# Minibinder design against a Haloarculaceae PUA domain-containing protein

The target is a PUA domain-containing protein from Haloarculaceae, possibly a single domain of it.

Target sequence: MTDRELRGLRRSADYQFGRGAGATLFTPADDLEVTHTSSGRPRQVHDGDGRVVTYGNDGRFRLGPAGGTRLADGFAAPRHRVVVGDESEPFVREGRNVFAKFVQRADPELRPGDEVLVMHAEGTLLAVGRAELPGDGMGDFETGMAVKVRQGIEG

Starting binder: SEIEKLAKEAVKKYAKKTKDFDKILEKAFDEVVSKLKKKYGKLSKKTLFKIYKTAVKLIKEAQ

All structures and binding outcomes here are predictions from evaluating modelled interfaces, not measurements.

## 1. Binder positions 26, 49 and 52

Isoleucine in place of Glu26, leucine in place of Phe49 and valine in place of Tyr52 greatly reduce predicted binding, leaving no reliable complex. In the starting binder, Phe49 rests against target Glu87, Ser88 and Phe102, and Tyr52 against target Phe91, Phe99 and Phe102. Smaller side chains probably cover this aromatic patch poorly.

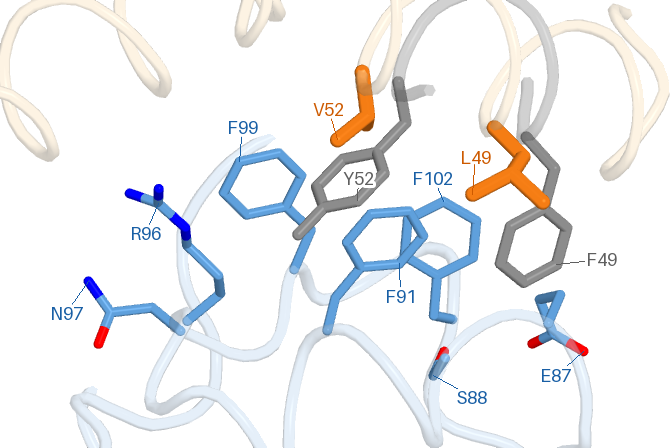
Val52 and Leu49 near target Phe91, Phe99 and Phe102, with old side chains gray, new ones orange and target residues blue. In every panel, a dashed line is a polar contact in that particular model; the text counts only contacts that most of the models share.

## 2. Binder positions 22, 49 and 52

With glutamate in place of Asp22, tyrosine in place of Phe49 and methionine in place of Tyr52, the design ranks far lower and has no dependable placement. Glutamate keeps the charge that pairs Asp22 with target Arg96, so losing the ring at 52 is a likelier cause, though not an isolated one.

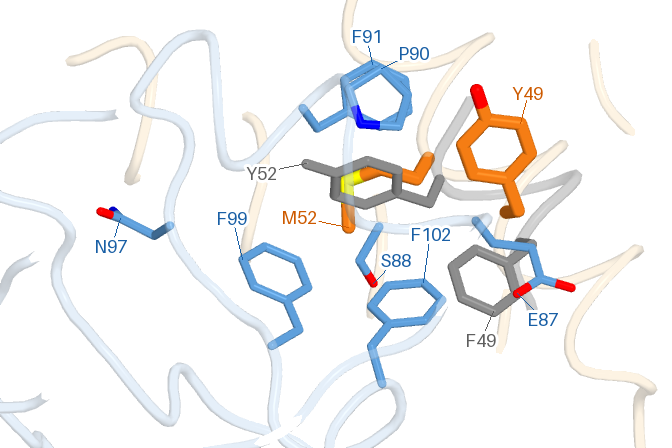
Met52 and Tyr49 near target Glu87, Phe91, Phe99 and Phe102.

## 3. Binder positions 21, 30 and 49

Tyrosine in place of Phe21, glutamate in place of Asp30 and glutamate in place of Phe49 are computed to be strongly unfavorable. The binding mode is uncertain, but Glu49 would put a negative charge beside target Glu87 and remove hydrophobic cover from target Phe102.

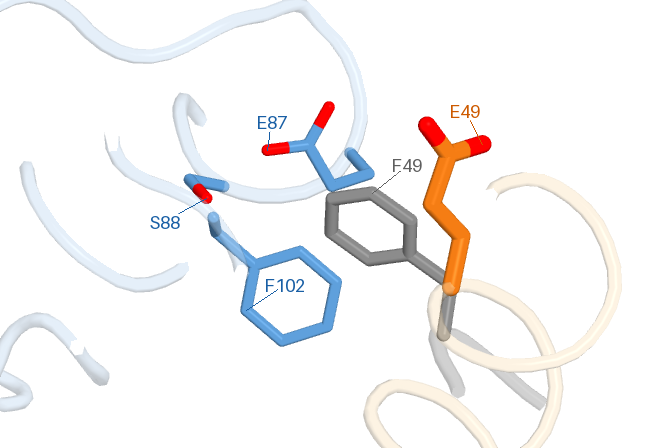
Glu49 near target Glu87, Ser88 and Phe102.

## 4. Binder positions 48 and 60

Serine in place of Leu48 and arginine in place of Lys60 improve predicted binding, and this becomes the working design. Ser48 still lies against target Lys101 and Phe102, and Arg60 keeps the salt bridge to target Glu94. Binder Val33 now meets target Thr143, and binder Leu43 gains a backbone hydrogen bond to target Lys101. The smaller serine may allow a closer approach.

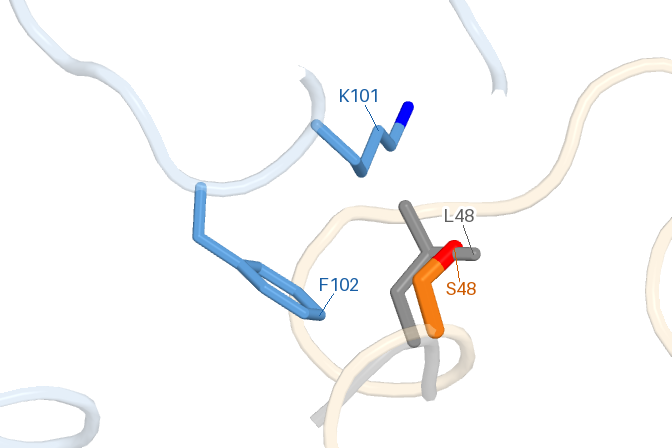
Ser48 beside target Lys101 and Phe102.

## 5. Binder positions 29, 34 and 39

Predicted affinity is higher with tryptophan in place of Phe29, glutamine in place of Ser34 and isoleucine in place of Lys39, and all are carried forward. The larger indole ring keeps target Phe99 and Phe102 and also reaches Lys101 and Thr143, plausibly contributing to the gain. Gln34 grazes target Thr143, which binder Val33 releases, while Ile39 makes no lasting contact.

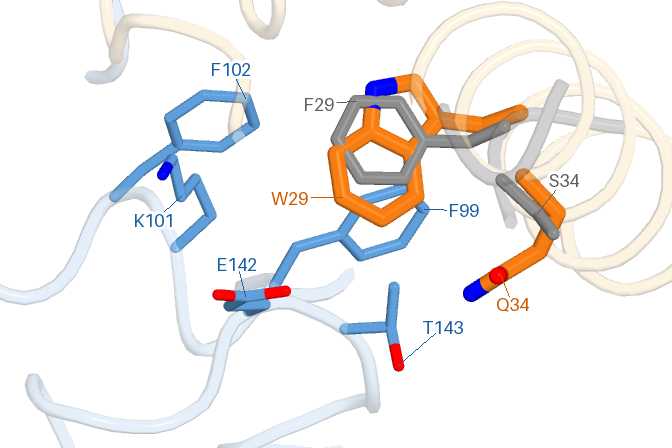
Trp29 and Gln34 with target Phe99, Lys101, Phe102 and Thr143.

## 6. Binder positions 26 and 42

Aspartate in place of Glu26 and valine in place of Lys42 rank lower than the working design. The shorter Asp26 only brushes target Phe99, where glutamate sat against it. Val42 removes a positive charge near target Glu142, which may also matter.

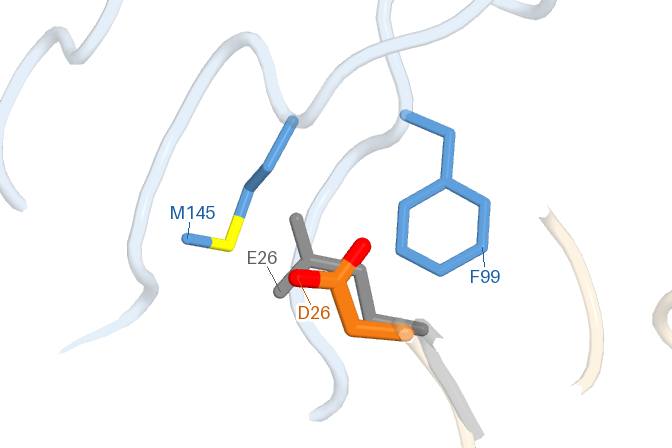
Asp26 near target Phe99 and Met145.

## 7. Binder positions 18, 45 and 62

Predicted binding falls sharply with tyrosine in place of Thr18, serine in place of Lys45 and leucine in place of Ala62. Serine largely gives up the contact that lysine's long chain makes with target Phe102. Binder Leu43 loses its hydrogen bond, although binder Asp22 gains target Asn97. Positions 18 and 62 stay off the interface, so contacts cannot reveal their share.

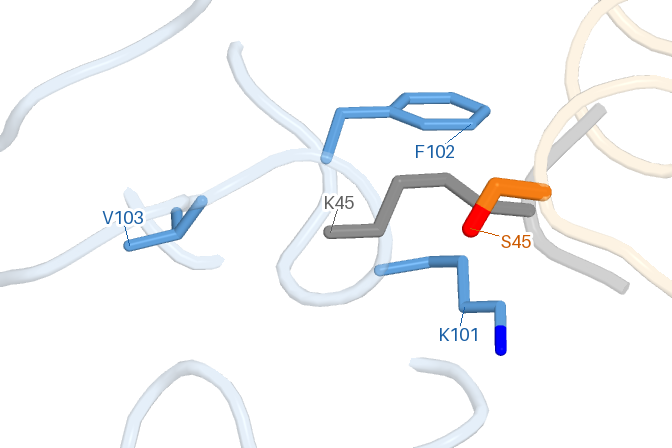
Ser45 near target Lys101, Phe102 and Val103.

## 8. Binder positions 42 and 48

Glutamate in place of Lys42 and threonine in place of Ser48 are computed to be unfavorable. Glu42 sits near the like charge of target Glu142, and the branched Thr48 makes only marginal contact with target Lys101 and Phe102. Again binder Asp22 gains target Asn97 while the Leu43 hydrogen bond disappears, suggesting a small shift in seating.

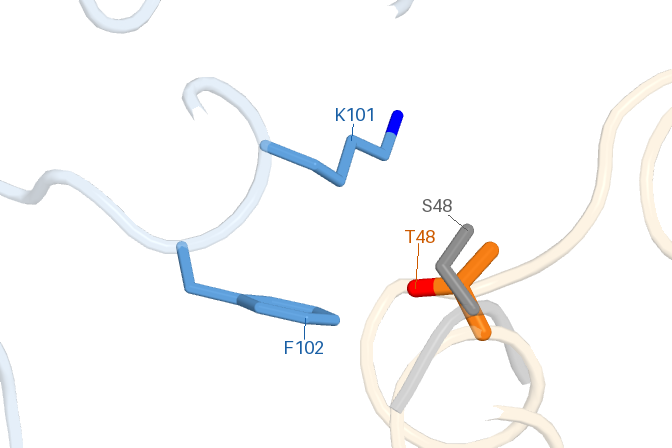
Thr48 beside target Lys101 and Phe102.

## 9. Binder positions 49, 52 and 53

The design with leucine in place of Phe49, valine in place of Tyr52 and arginine in place of Lys53 ranks far lower, with no trustworthy complex. All the original residues touch target Phe91. Leu49 and Val52 also appear in design 1, strengthening the inference that this pair fits the aromatic patch poorly.

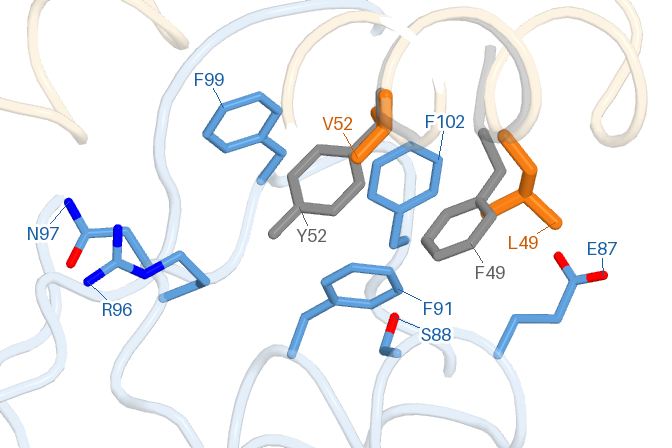
Val52 and Leu49, overlaid on the earlier pose, near target Phe91, Phe99 and Phe102.

## 10. Binder positions 25 and 60

Phenylalanine in place of Leu25 and lysine in place of Arg60 give much lower predicted affinity and no reliable placement. Lysine already bridges to target Glu94 in the starting binder, so suspicion falls on Phe25, which may be too bulky where leucine meets target Phe99.

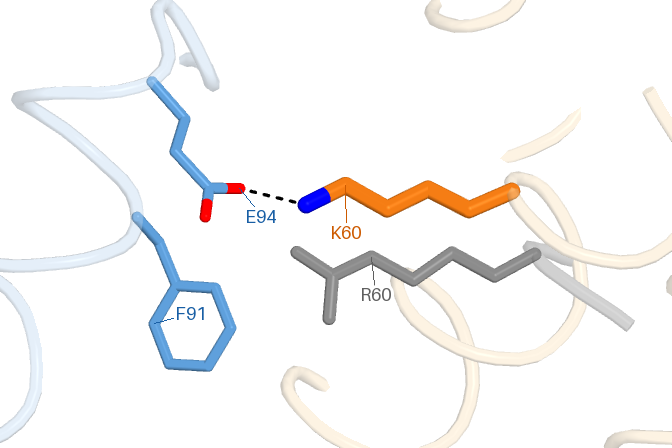
Lys60 near target Phe91 and Glu94.

## 11. Binder positions 21, 37 and 49

Leucine in place of Phe21, glutamine in place of Lys37 and tyrosine in place of Phe49 reduce predicted binding greatly. Leu21 loses target Arg96, whose flat charged group suits an aromatic partner. Neutral Gln37 forfeits the salt bridge to target Glu142, and Tyr49 loses target Phe91. Binder Lys53 regains a salt bridge to target Glu87, but binder Arg60 approaches the like-charged target Arg96.

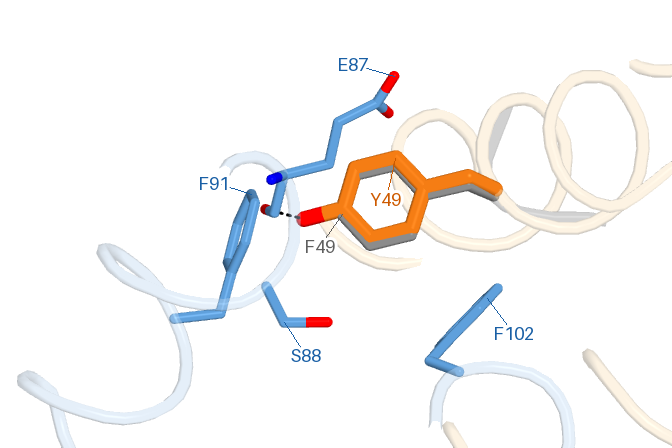
Tyr49 with target Glu87, Ser88, Phe91 and Phe102.

## 12. Binder positions 34 and 43

With glutamate in place of Gln34 and isoleucine in place of Leu43, the design ranks far lower. Position 34 still just grazes target Thr143, but Ile43 lacks the backbone hydrogen bond to target Lys101. Branching close to the backbone may reshape this binder loop, although the added negative charge could also contribute.

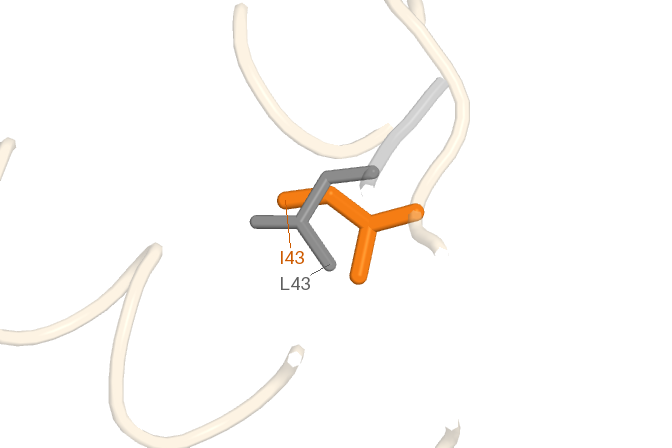
Ile43, with no target residue close enough to be drawn.

## 13. Binder positions 26 and 29

Methionine in place of Glu26 and isoleucine in place of Trp29 are computed to be highly unfavorable. Met26 keeps target Phe99 and adds Met145, but Ile29 retains only Phe99, losing target Lys101, Phe102 and Thr143. The indole's broad surface appears hard to replace.

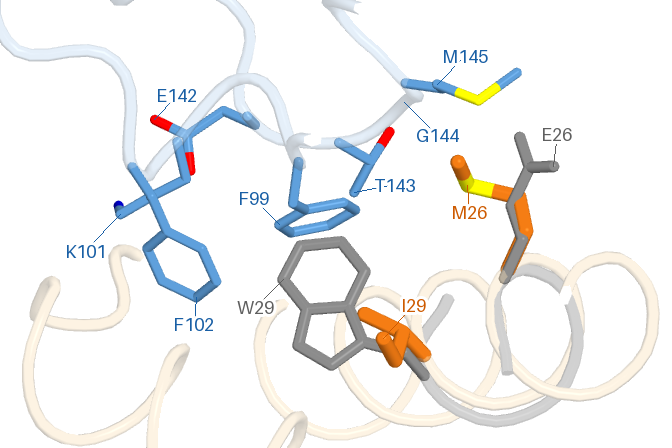
Ile29 and Met26 with target Phe99, Phe102, Thr143 and Met145.

## 14. Binder positions 30, 49 and 55

Glutamine in place of Asp30, methionine in place of Phe49 and leucine in place of Ala55 rank higher, giving a new working design. Flexible Met49 holds target Glu87 and Phe102 while releasing Ser88 and Phe91. Gln30, like aspartate, only skims target Thr143, and Leu55 makes no lasting target contact.

Binder Lys53 bridges to target Glu87, binder Val33 and Lys37 settle against target Thr143 and Glu142, and binder Trp29 loses target Lys101. These mixed shifts do not single out a responsible change.

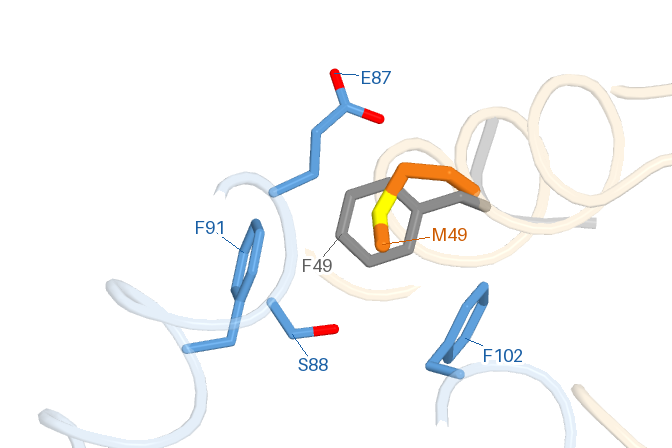
Met49 with target Glu87, Ser88, Phe91 and Phe102.

## 15. Binder positions 26, 52 and 53

Predicted affinity is far lower with tyrosine in place of Glu26, glutamine in place of Tyr52 and phenylalanine in place of Lys53. No convincing complex emerges. Gln52 would offer a polar amide to the target's aromatic patch, and Phe53 cannot form the salt bridge to target Glu87.

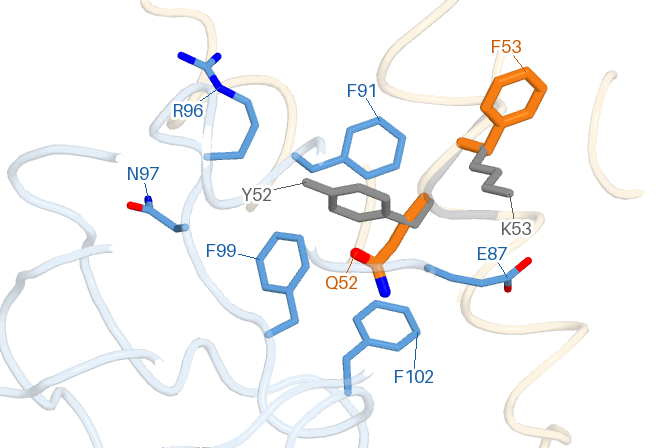
Gln52 and Phe53, overlaid on the earlier pose, near target Glu87, Phe91, Phe99 and Phe102.

## 16. Binder positions 21, 30 and 45

Methionine in place of Phe21, tyrosine in place of Gln30 and arginine in place of Lys45 rank much lower. The binder docks differently: Met21 loses target Arg96, and Tyr30 occupies target Phe99 and Phe102. Arg45 forms salt bridges to target Asp86, Glu89 and Glu122 and a hydrogen bond to His120, which apparently do not compensate for leaving the original arrangement.

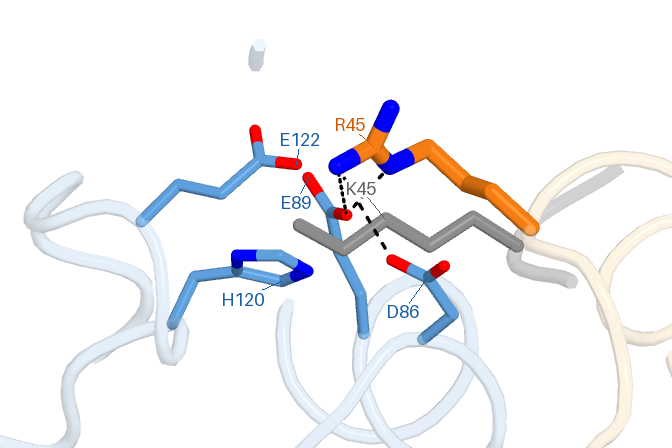
Arg45 with target Asp86, Glu89, His120 and Glu122, with the old binder overlaid on the new pose.

## 17. Binder positions 37, 49 and 56

Glutamate in place of Lys37, valine in place of Met49 and alanine in place of Val56 greatly reduce predicted binding and leave the placement unresolved. Glu37 would face target Glu142, while the shorter Val49 and Ala56 would probably withdraw from target Phe102 and Phe91, respectively.

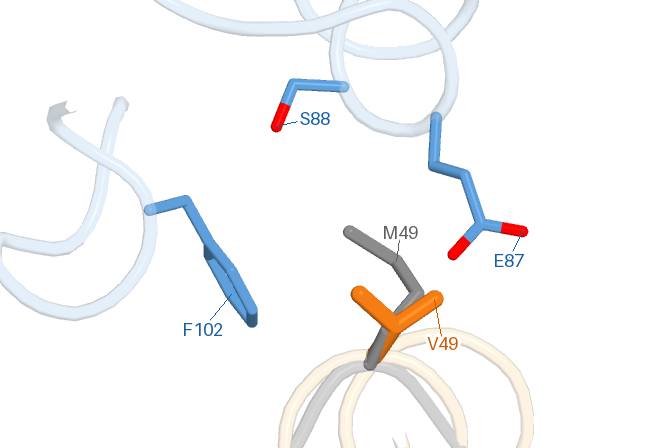
Val49, overlaid on the earlier pose, near target Glu87, Ser88 and Phe102.

## 18. Binder positions 37, 44 and 45

The design with glutamate in place of Lys37, arginine in place of Ser44 and glutamate in place of Lys45 ranks lower. Glu37 lies near target Glu142, where repulsion is likely. Arg44 loses serine's faint contact with target Lys101 and Glu45 stays peripheral, although binder Trp29 regains target Lys101.

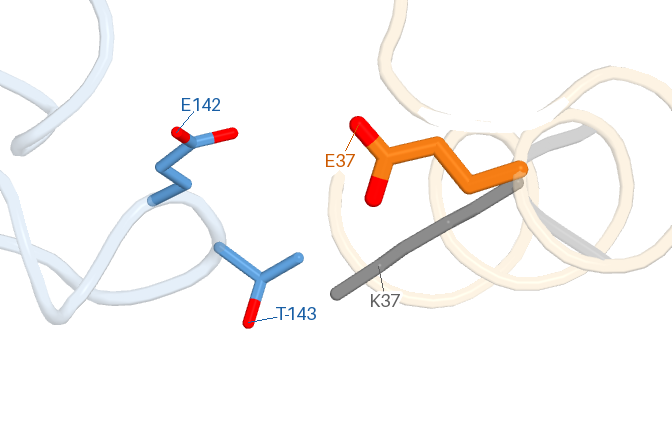
Glu37 near target Glu142 and Thr143.

## What the predictions favor

Design 14 is the best overall, ranking far above the start with a confidently modelled interface. It combines the changes from designs 4, 5 and 14.

Final binder: SEIEKLAKEAVKKYAKKTKDFDKILEKAWQEVVQKLKKIYGKLSKKTSMKIYKTLVKLIREAQ

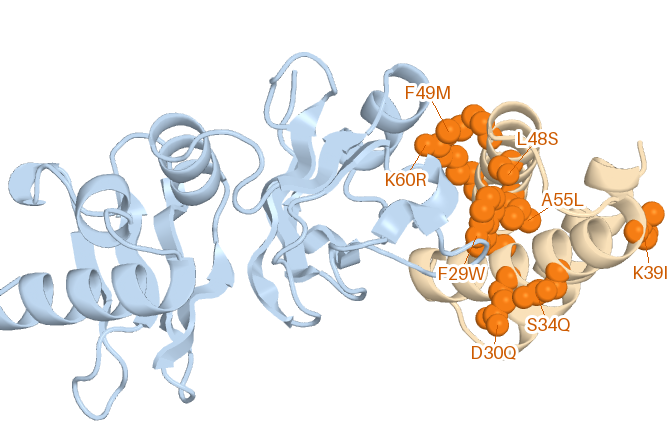
The final complex, with the target pale blue, the binder pale orange and side chains that differ from the start as orange spheres.

Because changes come in groups, preferences at individual positions are inferences. The predictions favor hydrophobic cover of target Phe91, Phe99 and Phe102 from the binder's second and third helices. Tyr52 spans this patch, and every design replacing it ranks far lower. Around it, the binder does best with leucine at 25, a large aromatic at 29, methionine or phenylalanine at 49 and valine at 56. Trp29 also hydrogen-bonds to the backbone of target Thr143 in the final model.

At the rim, the predictions favor binder Phe21 and Asp22 against target Arg96, Glu26 along target Phe99, and positive side chains at 37, 53 and 60, facing target Glu142, Glu87 and Glu94. A small serine at 48 and leucine at 43 accompany the backbone hydrogen bond to target Lys101.

They disfavor short side chains at binder positions 29, 49 and 52, extra bulk at 25, branching near the backbone at 43 and 48, and negative charge at 37, 42 or 49, beside the target's glutamates.